# Side-chain changes in a nanobody against 2-hydroxychromene-2-carboxylate isomerase

A glutamate heading three consecutive acidic loop residues marks this site on 2-hydroxychromene-2-carboxylate isomerase from Hyphomonadaceae. Beside it lie strand residues and a helix that mixes hydrophobic side chains with more glutamates. The binder is a 120-residue nanobody.

Target sequence: MAGQVEFYFDYVSPMSYFGFHRVLDLQARTGCEVIWRPMFLGAVMKATGNRPPGVVEAKRNYFFVDTVRHAKRFDLPFTFNPHFPFDSRKALNITASLLEDDALIPFMKGMFHHSWGEPKNLADEAVLRDVLTGDGFCTDQFMARADATENAEIISEFTKMGLEHGIFGAPSFVVGNEMYFGQDRIDFVEDALTEKSWIR

Starting nanobody: EVQLVESGGGVVQPGRSLRLSCAASGFILKYKRMHWVRQAPGKGLEWIGWIFIGRLTKYNPSLKSLVTISRDDSTNTLYLQMNSLRAEDTAIYYCARHKGGIIENPTLYWGKGTLVTVSS

Predicted complex (target, then binder):
């Protein structure tokens, strides 16, 4: 059986946008199973005392430059979201409701695109409805999923599980209880999966 | 190949308890939402509940006080604990996992089922 990687992410994280595309590439190249872990980054930051790079001016300046470099390297559209840091919880709740649905990957692609490719305020319900309609989803059904307590509980549980693995930010990867922070650690994630891959 | 094999069924007296097992192979059980479902003779399928991640569970409200779903990650095994069994609990019990499709028309992996007969 091919190895598994848990991918902890939040749409509010531009590095998660790059990590999302990179982990899909990893899956296609290695046959690994990606275990999707949408989680609430705000709660992770609060629980760990981690601070966004924006609180240090030099780090903020570098972070902006670095995101543009990643976007160019991966040939991904990128515009820094003017609503950052937006409340992503409705989009995360919908994601949790789709973990077993074929719409999962298309939905996540859309949410990341509308977070960082062509940025929108996904915290605004009217905006989110417009995005769902434009992306071809059943808007009323998906908005009901956004509001469902069951899905918020799943996001809360993924957030707790991430903290138990030692995550302090997004994106984070977990392979066999080993945590890797940042989309730029994907080579280490691949090494871990290859060492655990079984031929037969 | 995904396989689900139920066991632990049999004849049991009313008022007793029974624990059913579902051995999973071909996937890591703790990463998937797992369901228990039953079918009484001549009746339709009745959903019992699901377990997902950590210990998050949801149950059919009519059965909530009588059943508990759990799993053992080390043996990749799902369990259904049933208490205070009644004659109407006689059914074939299945474990199930989502295979694909859309939520409105899902495809499931089903176990072969295990028969529970509650009889004096």
């Amino acid at each position: 059986m091919a190895g598994q990687v848990e991918f902890y992410f939040d749409y509010v994280s531009p590095m998660s946008y790059f990590g999302f595309h990179r982990v899909l590439d990893l899956q296609a190249r290695t046959g690994c199973e990606v275990i999707w872990r949408p989680m609430f980054l705000g709660a992770v930051m609060k629980a760990t005392g981690n601070r966004p790079p924006g609180v240090v001016e030099a780090k903020r300046n570098y972070f902006f430059v670095d995101t543009v470099r990643h976007a160019k390297r991966f040939d991904l559209p990128f515009t820094f979201n003017p609503h950052f840091p937006f409340d992503s919880r409705k989009a995360l709740n919908i994601t949790a409701s789709l973990l077993e649905d074929d719409a999962l990957i298309p939905f996540m692609k859309g949410m990341f695109h509308h977070s960082w490719g062509e940025p929108k305020n996904l915290a605004d319900e009217a905006v989110l409805r417009d995005v769902l309609t434009g992306d071809g989803f059943c808007t009323d059904q998906f908005m009901a999923r956004a509001d469902a307590t069951e899905n918020a509980e799943i996001i809360s549980e993924f957030t707790k599980m991430g903290l138990e693995h030692g995550i302090f930010g997004a994106p984070s990867f977990v392979v066999g209880n080993e945590m890797y922070f940042g989309q730029d650690r994907i080579d280490f994630v691949e090494d871990a999966l290859t060492e655990k891959s079984w031929i037969r | 190949e995904v396989q689900l094999v139920e066991s632990g069924g049999g004849v049991v007296q009313p008022g007793r308890s029974l624990r059913l097992s579902c051995a999973a192979s071909g996937f890591i059980l703790k990463y998937k939402r797992m369901h228990w479902v039953r079918q009484a003779p001549g009746k339709g399928l009745e959903w019992i509940g699901w377990i997902f991640i950590g210990r998050l569970t949801k149950y059919n409200p009519s059965l909530k006080s009588l059943v508990t779903i759990s799993r053992d990650d080390s043996t990749n095994t799902l369990y259904l604990q049933m208490n205070s069994l009644r004659a109407e609990d006689t059914a074939i019990y299945y474990c199930a996992r989502h295979k694909g499709g859309i939520i409105e028309n899902p495809t499931l992996y089903w176990g072969k089922g295990t028969l529970v007969t509650v009889s004096s």

All structures and outcomes here are computed predictions, plausible but untested by experiment. Numbering is sequential along each chain and follows no antibody scheme, and residues belong to the binder unless assigned to the target. Each variant is made from, and compared with, the best design so far, called the reference.

## 1. G101R

G101R merits a look because it is predicted to impair binding. In the reference, the backbone of this CDR3 glycine hydrogen-bonds to target D102, whereas the variant cannot be placed reliably. Arginine complements the loop's charge, but its bulk may prevent so close an approach.

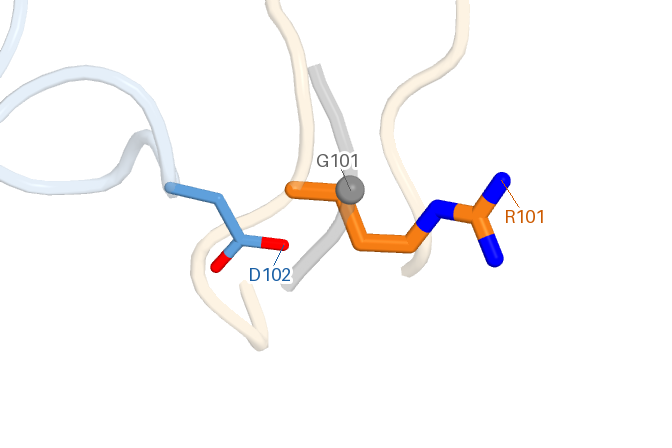
G101R beside target D102, with the old side chain in gray, the new one in orange and target residues in blue. Throughout, dashed lines are the polar contacts of just the one model drawn; a bond that most other predictions lack is treated as absent in the text.

## 2. F27H

With F27H, predicted binding gets much worse. F27 in CDR1 has no lasting contact with the target and the variant's placement is uncertain, so contacts do not explain the loss. The phenylalanine may support the shape of its own loop.

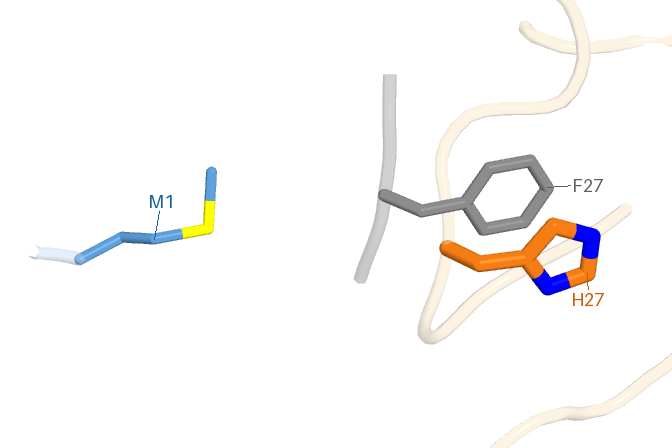
F27H, shown with target M1.

## 3. R33K

Relative to the reference, R33K makes the nanobody a far poorer predicted binder. R33 in CDR1 lies against target E100 and forms a salt bridge with it. Lysine keeps the charge but yields no dependable binding geometry, suggesting that arginine's reach or broad guanidinium group matters.

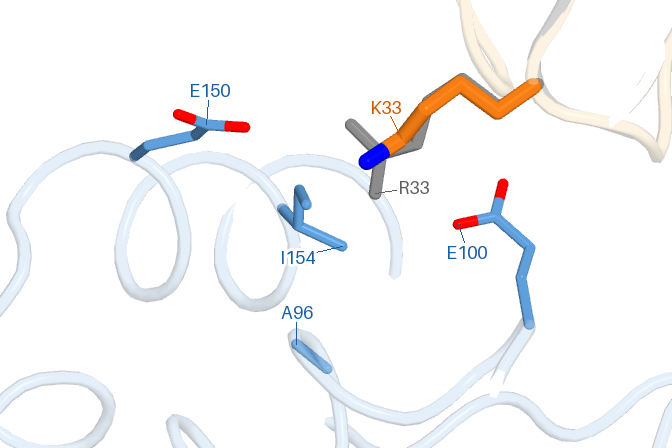
R33K laid onto the reference pose, with target A96, E100, E150 and I154.

## 4. I53V + H98E

I53V + H98E is of interest because it severely impairs modelled binding. I53 in CDR2 rests on target F158 and M161, while H98 in CDR3 touches target E100 and hydrogen-bonds to its backbone. The variant has no clear placement. Valine may cover less hydrophobic surface and glutamate may repel target E100, but their effects cannot be separated.

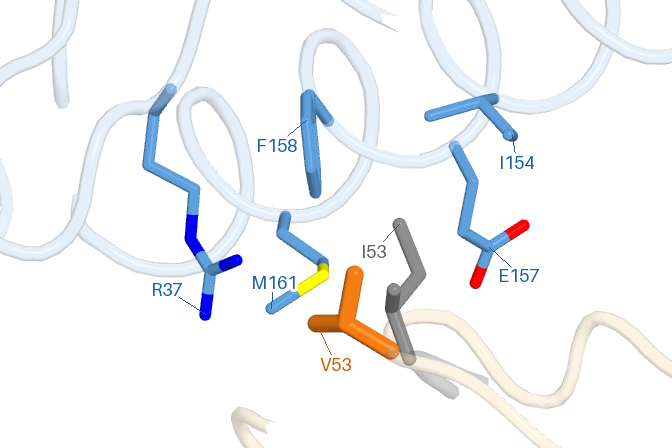
I53V laid onto the reference pose, with target residues including F158 and M161.

## 5. I103D

As for I103D, computed binding becomes much weaker. I103 in CDR3 contacts target D101 and R145, and its backbone hydrogen-bonds to the former. No convincing complex emerges with aspartate, plausibly because it brings negative charge to an acidic loop.

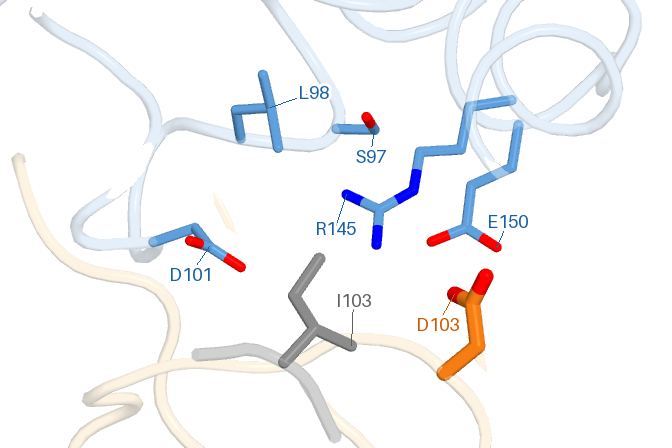
I103D laid onto the reference pose, with target residues including D101 and R145.

## 6. K58N

Compared with the reference, K58N is expected to give a much poorer binder. K58 in CDR2 lies along target E150 and pairs with its charge. The variant's orientation is unresolved, and the shorter, neutral asparagine cannot supply that salt bridge.

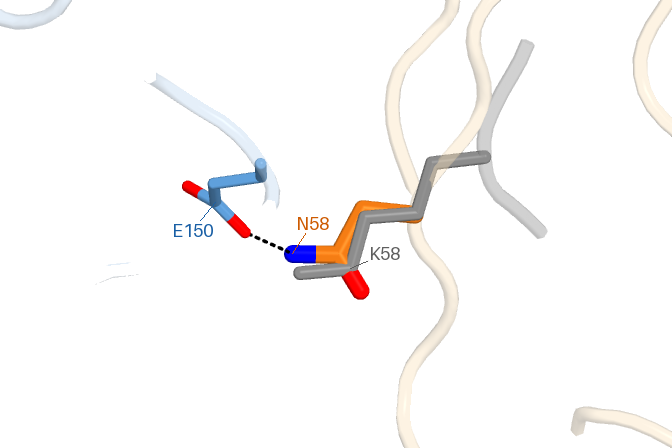
K58N, shown with target E150.

## 7. I102K + I103K

I102K + I103K merits a look because it greatly improves predicted binding. Position 102 only grazes target D101, before and after. K103 keeps the backbone hydrogen bond to target D101 but loses the isoleucine's packing. Elsewhere, R55 gains contact with target E157 and a salt bridge to target E164.

Added positive charge probably suits the acidic surface, although neither lysine forms a salt bridge and neither can be credited alone. This variant becomes the reference.

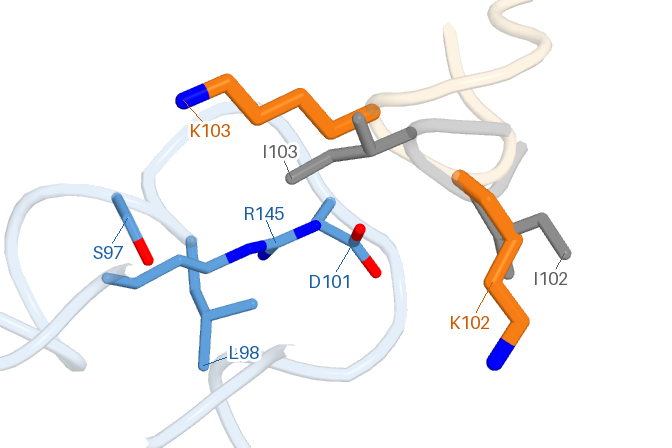
I102K + I103K, with target S97, L98, D101 and R145.

## 8. R55Y + K103T

With R55Y + K103T, modelled binding gets worse. R55 in CDR2 forms salt bridges with target E157 and E164, whereas tyrosine finds no stable partner. T103 keeps the backbone bond and adds hydrogen bonds to target D101 and R145, while Y31 loses contact with target Q4 and E6. The new bonds apparently fail to offset these losses and the removal of two positive charges.

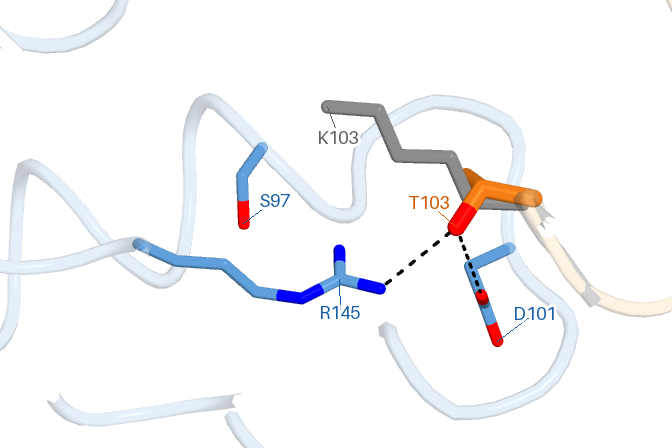
K103T, with target S97, D101 and R145.

## 9. R55N

Relative to the reference, R55N yields a poorer predicted binder. Asparagine gives up the salt bridges to target E157 and E164 and makes no persistent contact in their place. This single change supports the value of a long, positive side chain here.

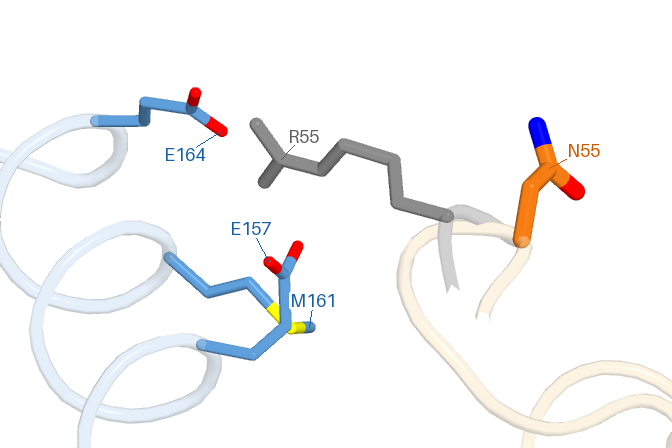
R55N, with target E157, M161 and E164.

## 10. I53N + R55P

I53N + R55P is of interest because it leaves computed binding about the same. N53 trades packing against target E157, F158 and M161 for a hydrogen bond to target R37. P55 touches target E157 but lacks the salt bridges, and H98 loses its bond to the backbone of target E100. The contacts do not readily explain this tolerance, though the new bond or a stiffer loop may compensate. The reference is retained.

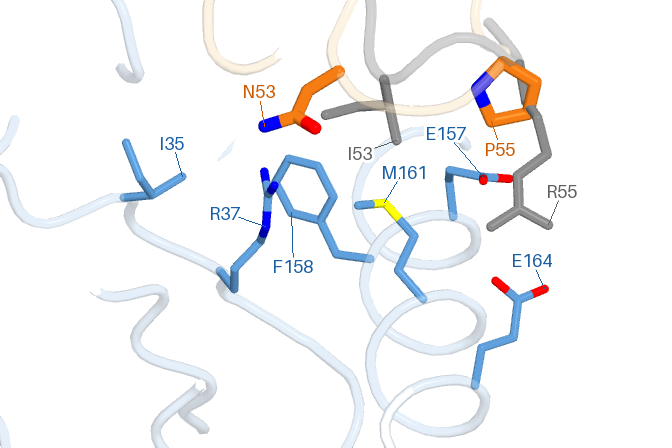
I53N + R55P, with target residues including R37, E157, F158, M161 and E164.

## 11. I53R + G101T

In the case of I53R + G101T, predicted binding falls sharply. The changes affect both I53's seat on the target helix and G101's backbone pairing with target D102, and no reliable complex results. Arginine may fit the hydrophobic patch badly, threonine may crowd the loop, or both.

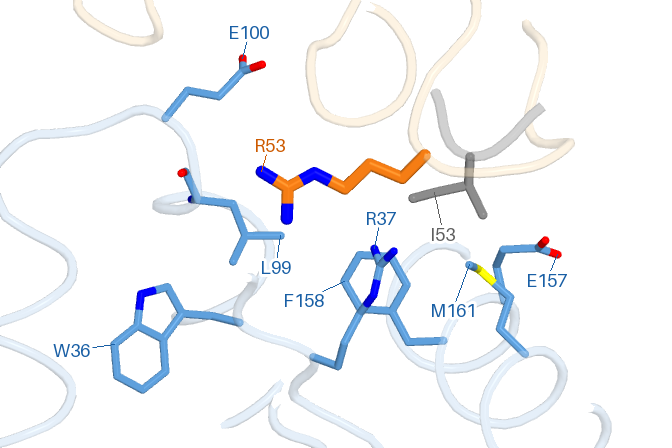
I53R, with target residues including R37, E157, F158 and M161.

## 12. F52L

Against the reference, F52L makes the nanobody a better predicted binder. In CDR2, phenylalanine contacts target L99 and F158, whereas leucine contacts target I154 and F158. R55 also stops packing against target E157. The smaller, branched side chain may fit the helix more comfortably, and it is carried forward.

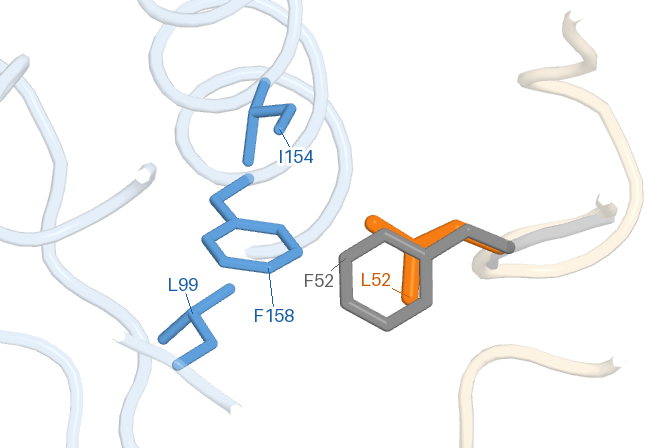
F52L, with target L99, I154 and F158.

## 13. K102S

K102S deserves attention because it improves modelled binding. Serine, like lysine, only brushes target D101, so the contacts offer no explanation. The result does suggest that positive charge is unnecessary at 102. S102 joins the reference.

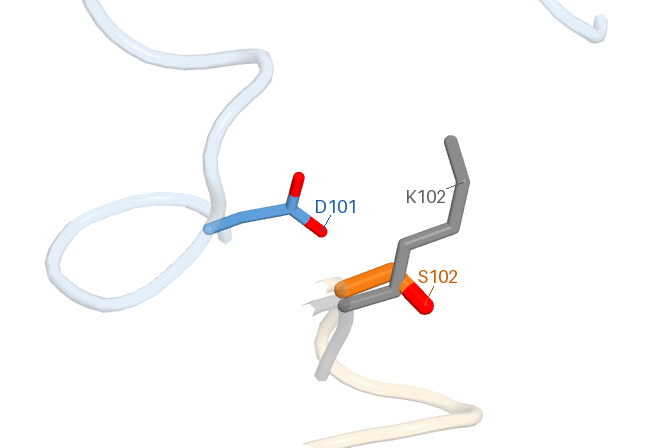
K102S, shown with target D101.

## 14. I53F

With I53F, expected binding gets much worse. The ring keeps contact with target M161 and reaches target R37, but loses target E157 and F158. It may be too bulky to sit where isoleucine does; hydrophobicity alone seems insufficient.

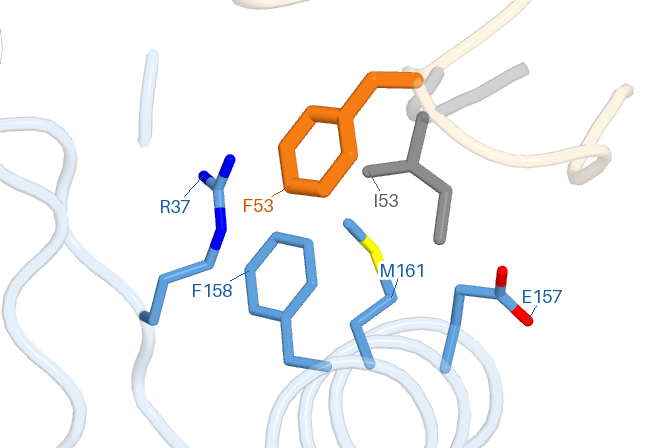
I53F, with target R37, E157, F158 and M161.

## 15. Y31F + G101P

Compared with the reference, Y31F + G101P gives a poorer binder in the prediction. F31 in CDR1 preserves tyrosine's contacts with target Q4, E6 and I35. P101 touches target D101 but loses the backbone bonds to target D102. The bonds from K103 to target D101 and from E104 to target Q141 also disappear, although E104 escapes the like charge of target D101 and L56 gains contact with target E153.

Proline, which lacks a backbone NH, is the likelier cause, but it is not tested alone.

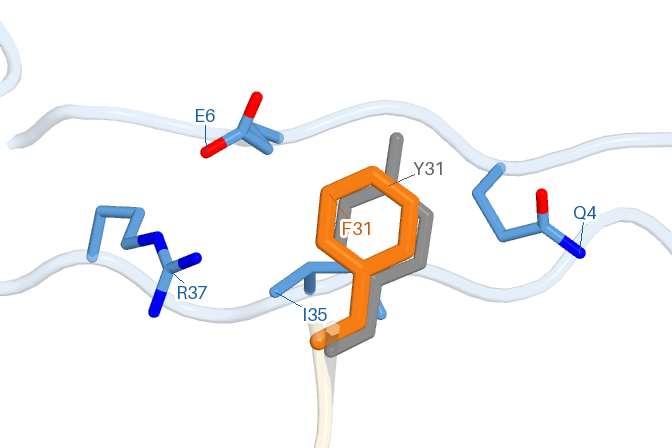
Y31F, with target Q4, E6, I35 and R37.

## 16. I28Y

I28Y deserves attention because it leaves predicted binding essentially unchanged. Tyrosine in CDR1 settles against target Q4, which isoleucine scarcely reaches. This extra contact appears to add little, and the change is not kept.

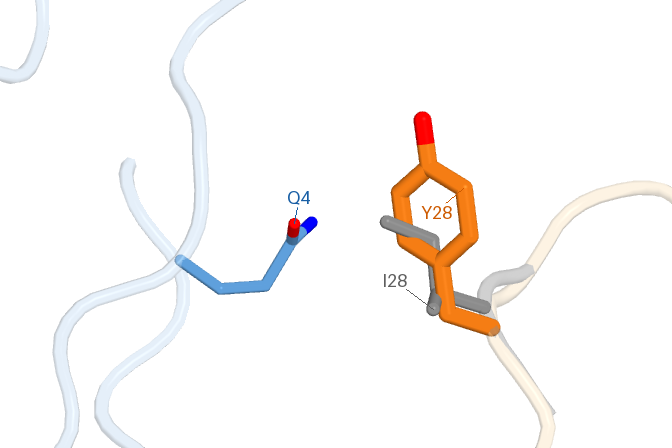
I28Y, shown with target Q4.

## 17. K103N

As for K103N, computed binding gets worse. Asparagine retains the backbone bond to target D101, packs against that residue and adds a hydrogen bond to the backbone of target S97. A loss despite these additions suggests that lysine's charge near the acidic loop is worth more.

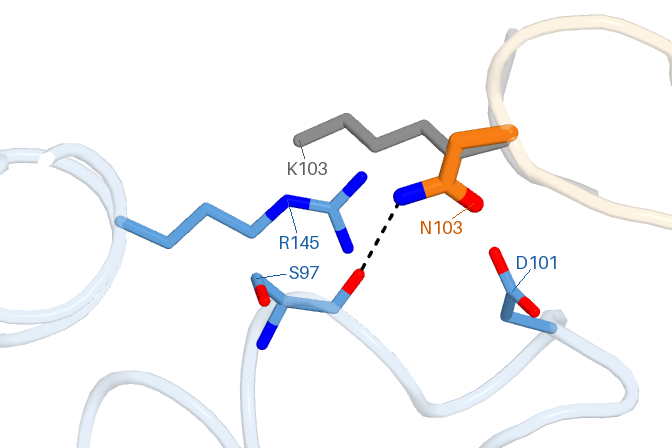
K103N, with target S97, D101 and R145.

## 18. R33N

Relative to the reference, R33N produces a poorer modelled binder. N33 still touches target E100 but cannot form the salt bridge. H35 gains a hydrogen bond to target E100 and L56 meets target E153, yet these seem not to replace the charge pair. R33 stays.

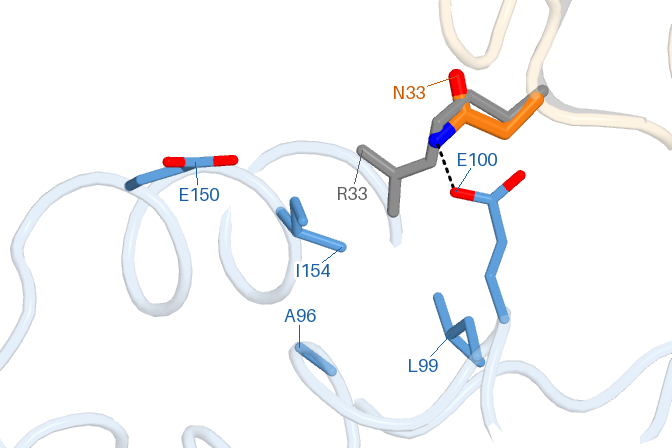
R33N, with target A96, L99, E100, E150 and I154.

## The final design and the target's preferences

The best design carries F52L + I102S + I103K relative to the start. It is predicted to bind far better, with a confidently modelled interface.

Final sequence: EVQLVESGGGVVQPGRSLRLSCAASGFILKYKRMHWVRQAPGKGLEWIGWILIGRLTKYNPSLKSLVTISRDDSTNTLYLQMNSLRAEDTAIYYCARHKGGSKENPTLYWGKGTLVTVSS

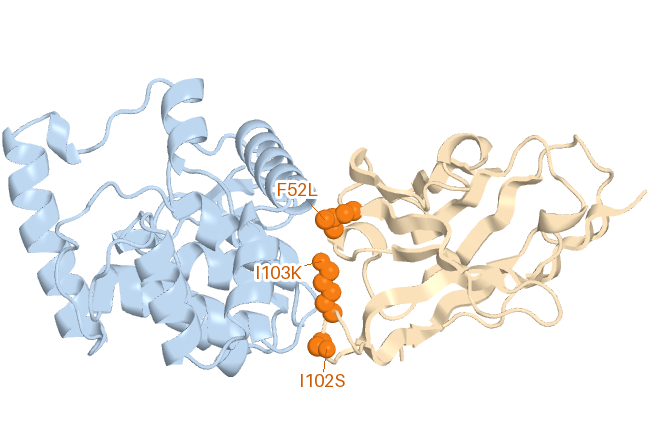
The final complex, with the target in pale blue, the binder in pale orange and side chains that differ from the start as orange spheres.

The predictions favor positive side chains facing the target's acids: R33 at target E100, K58 at target E150, R55 at target E157 and E164, and K103 near target D101. Placement matters, since lysine does not substitute for R33 and serine outperforms lysine at 102.

On the helical patch of target I154, F158 and M161, they favor medium-sized aliphatic residues, L52 and I53, although I53N + R55P is tolerated as a pair. At target D102 they favor G101 and its backbone hydrogen bonds. Y31 on the target strands and the salt bridges from K32 to target E33 and E104 to target R145 extend the interface, but none is tested alone.

The predictions argue against aspartate at 103, bulk at 101, phenylalanine at 53 and histidine in place of F27. They also caution against trading a well-placed charge for extra neutral contacts.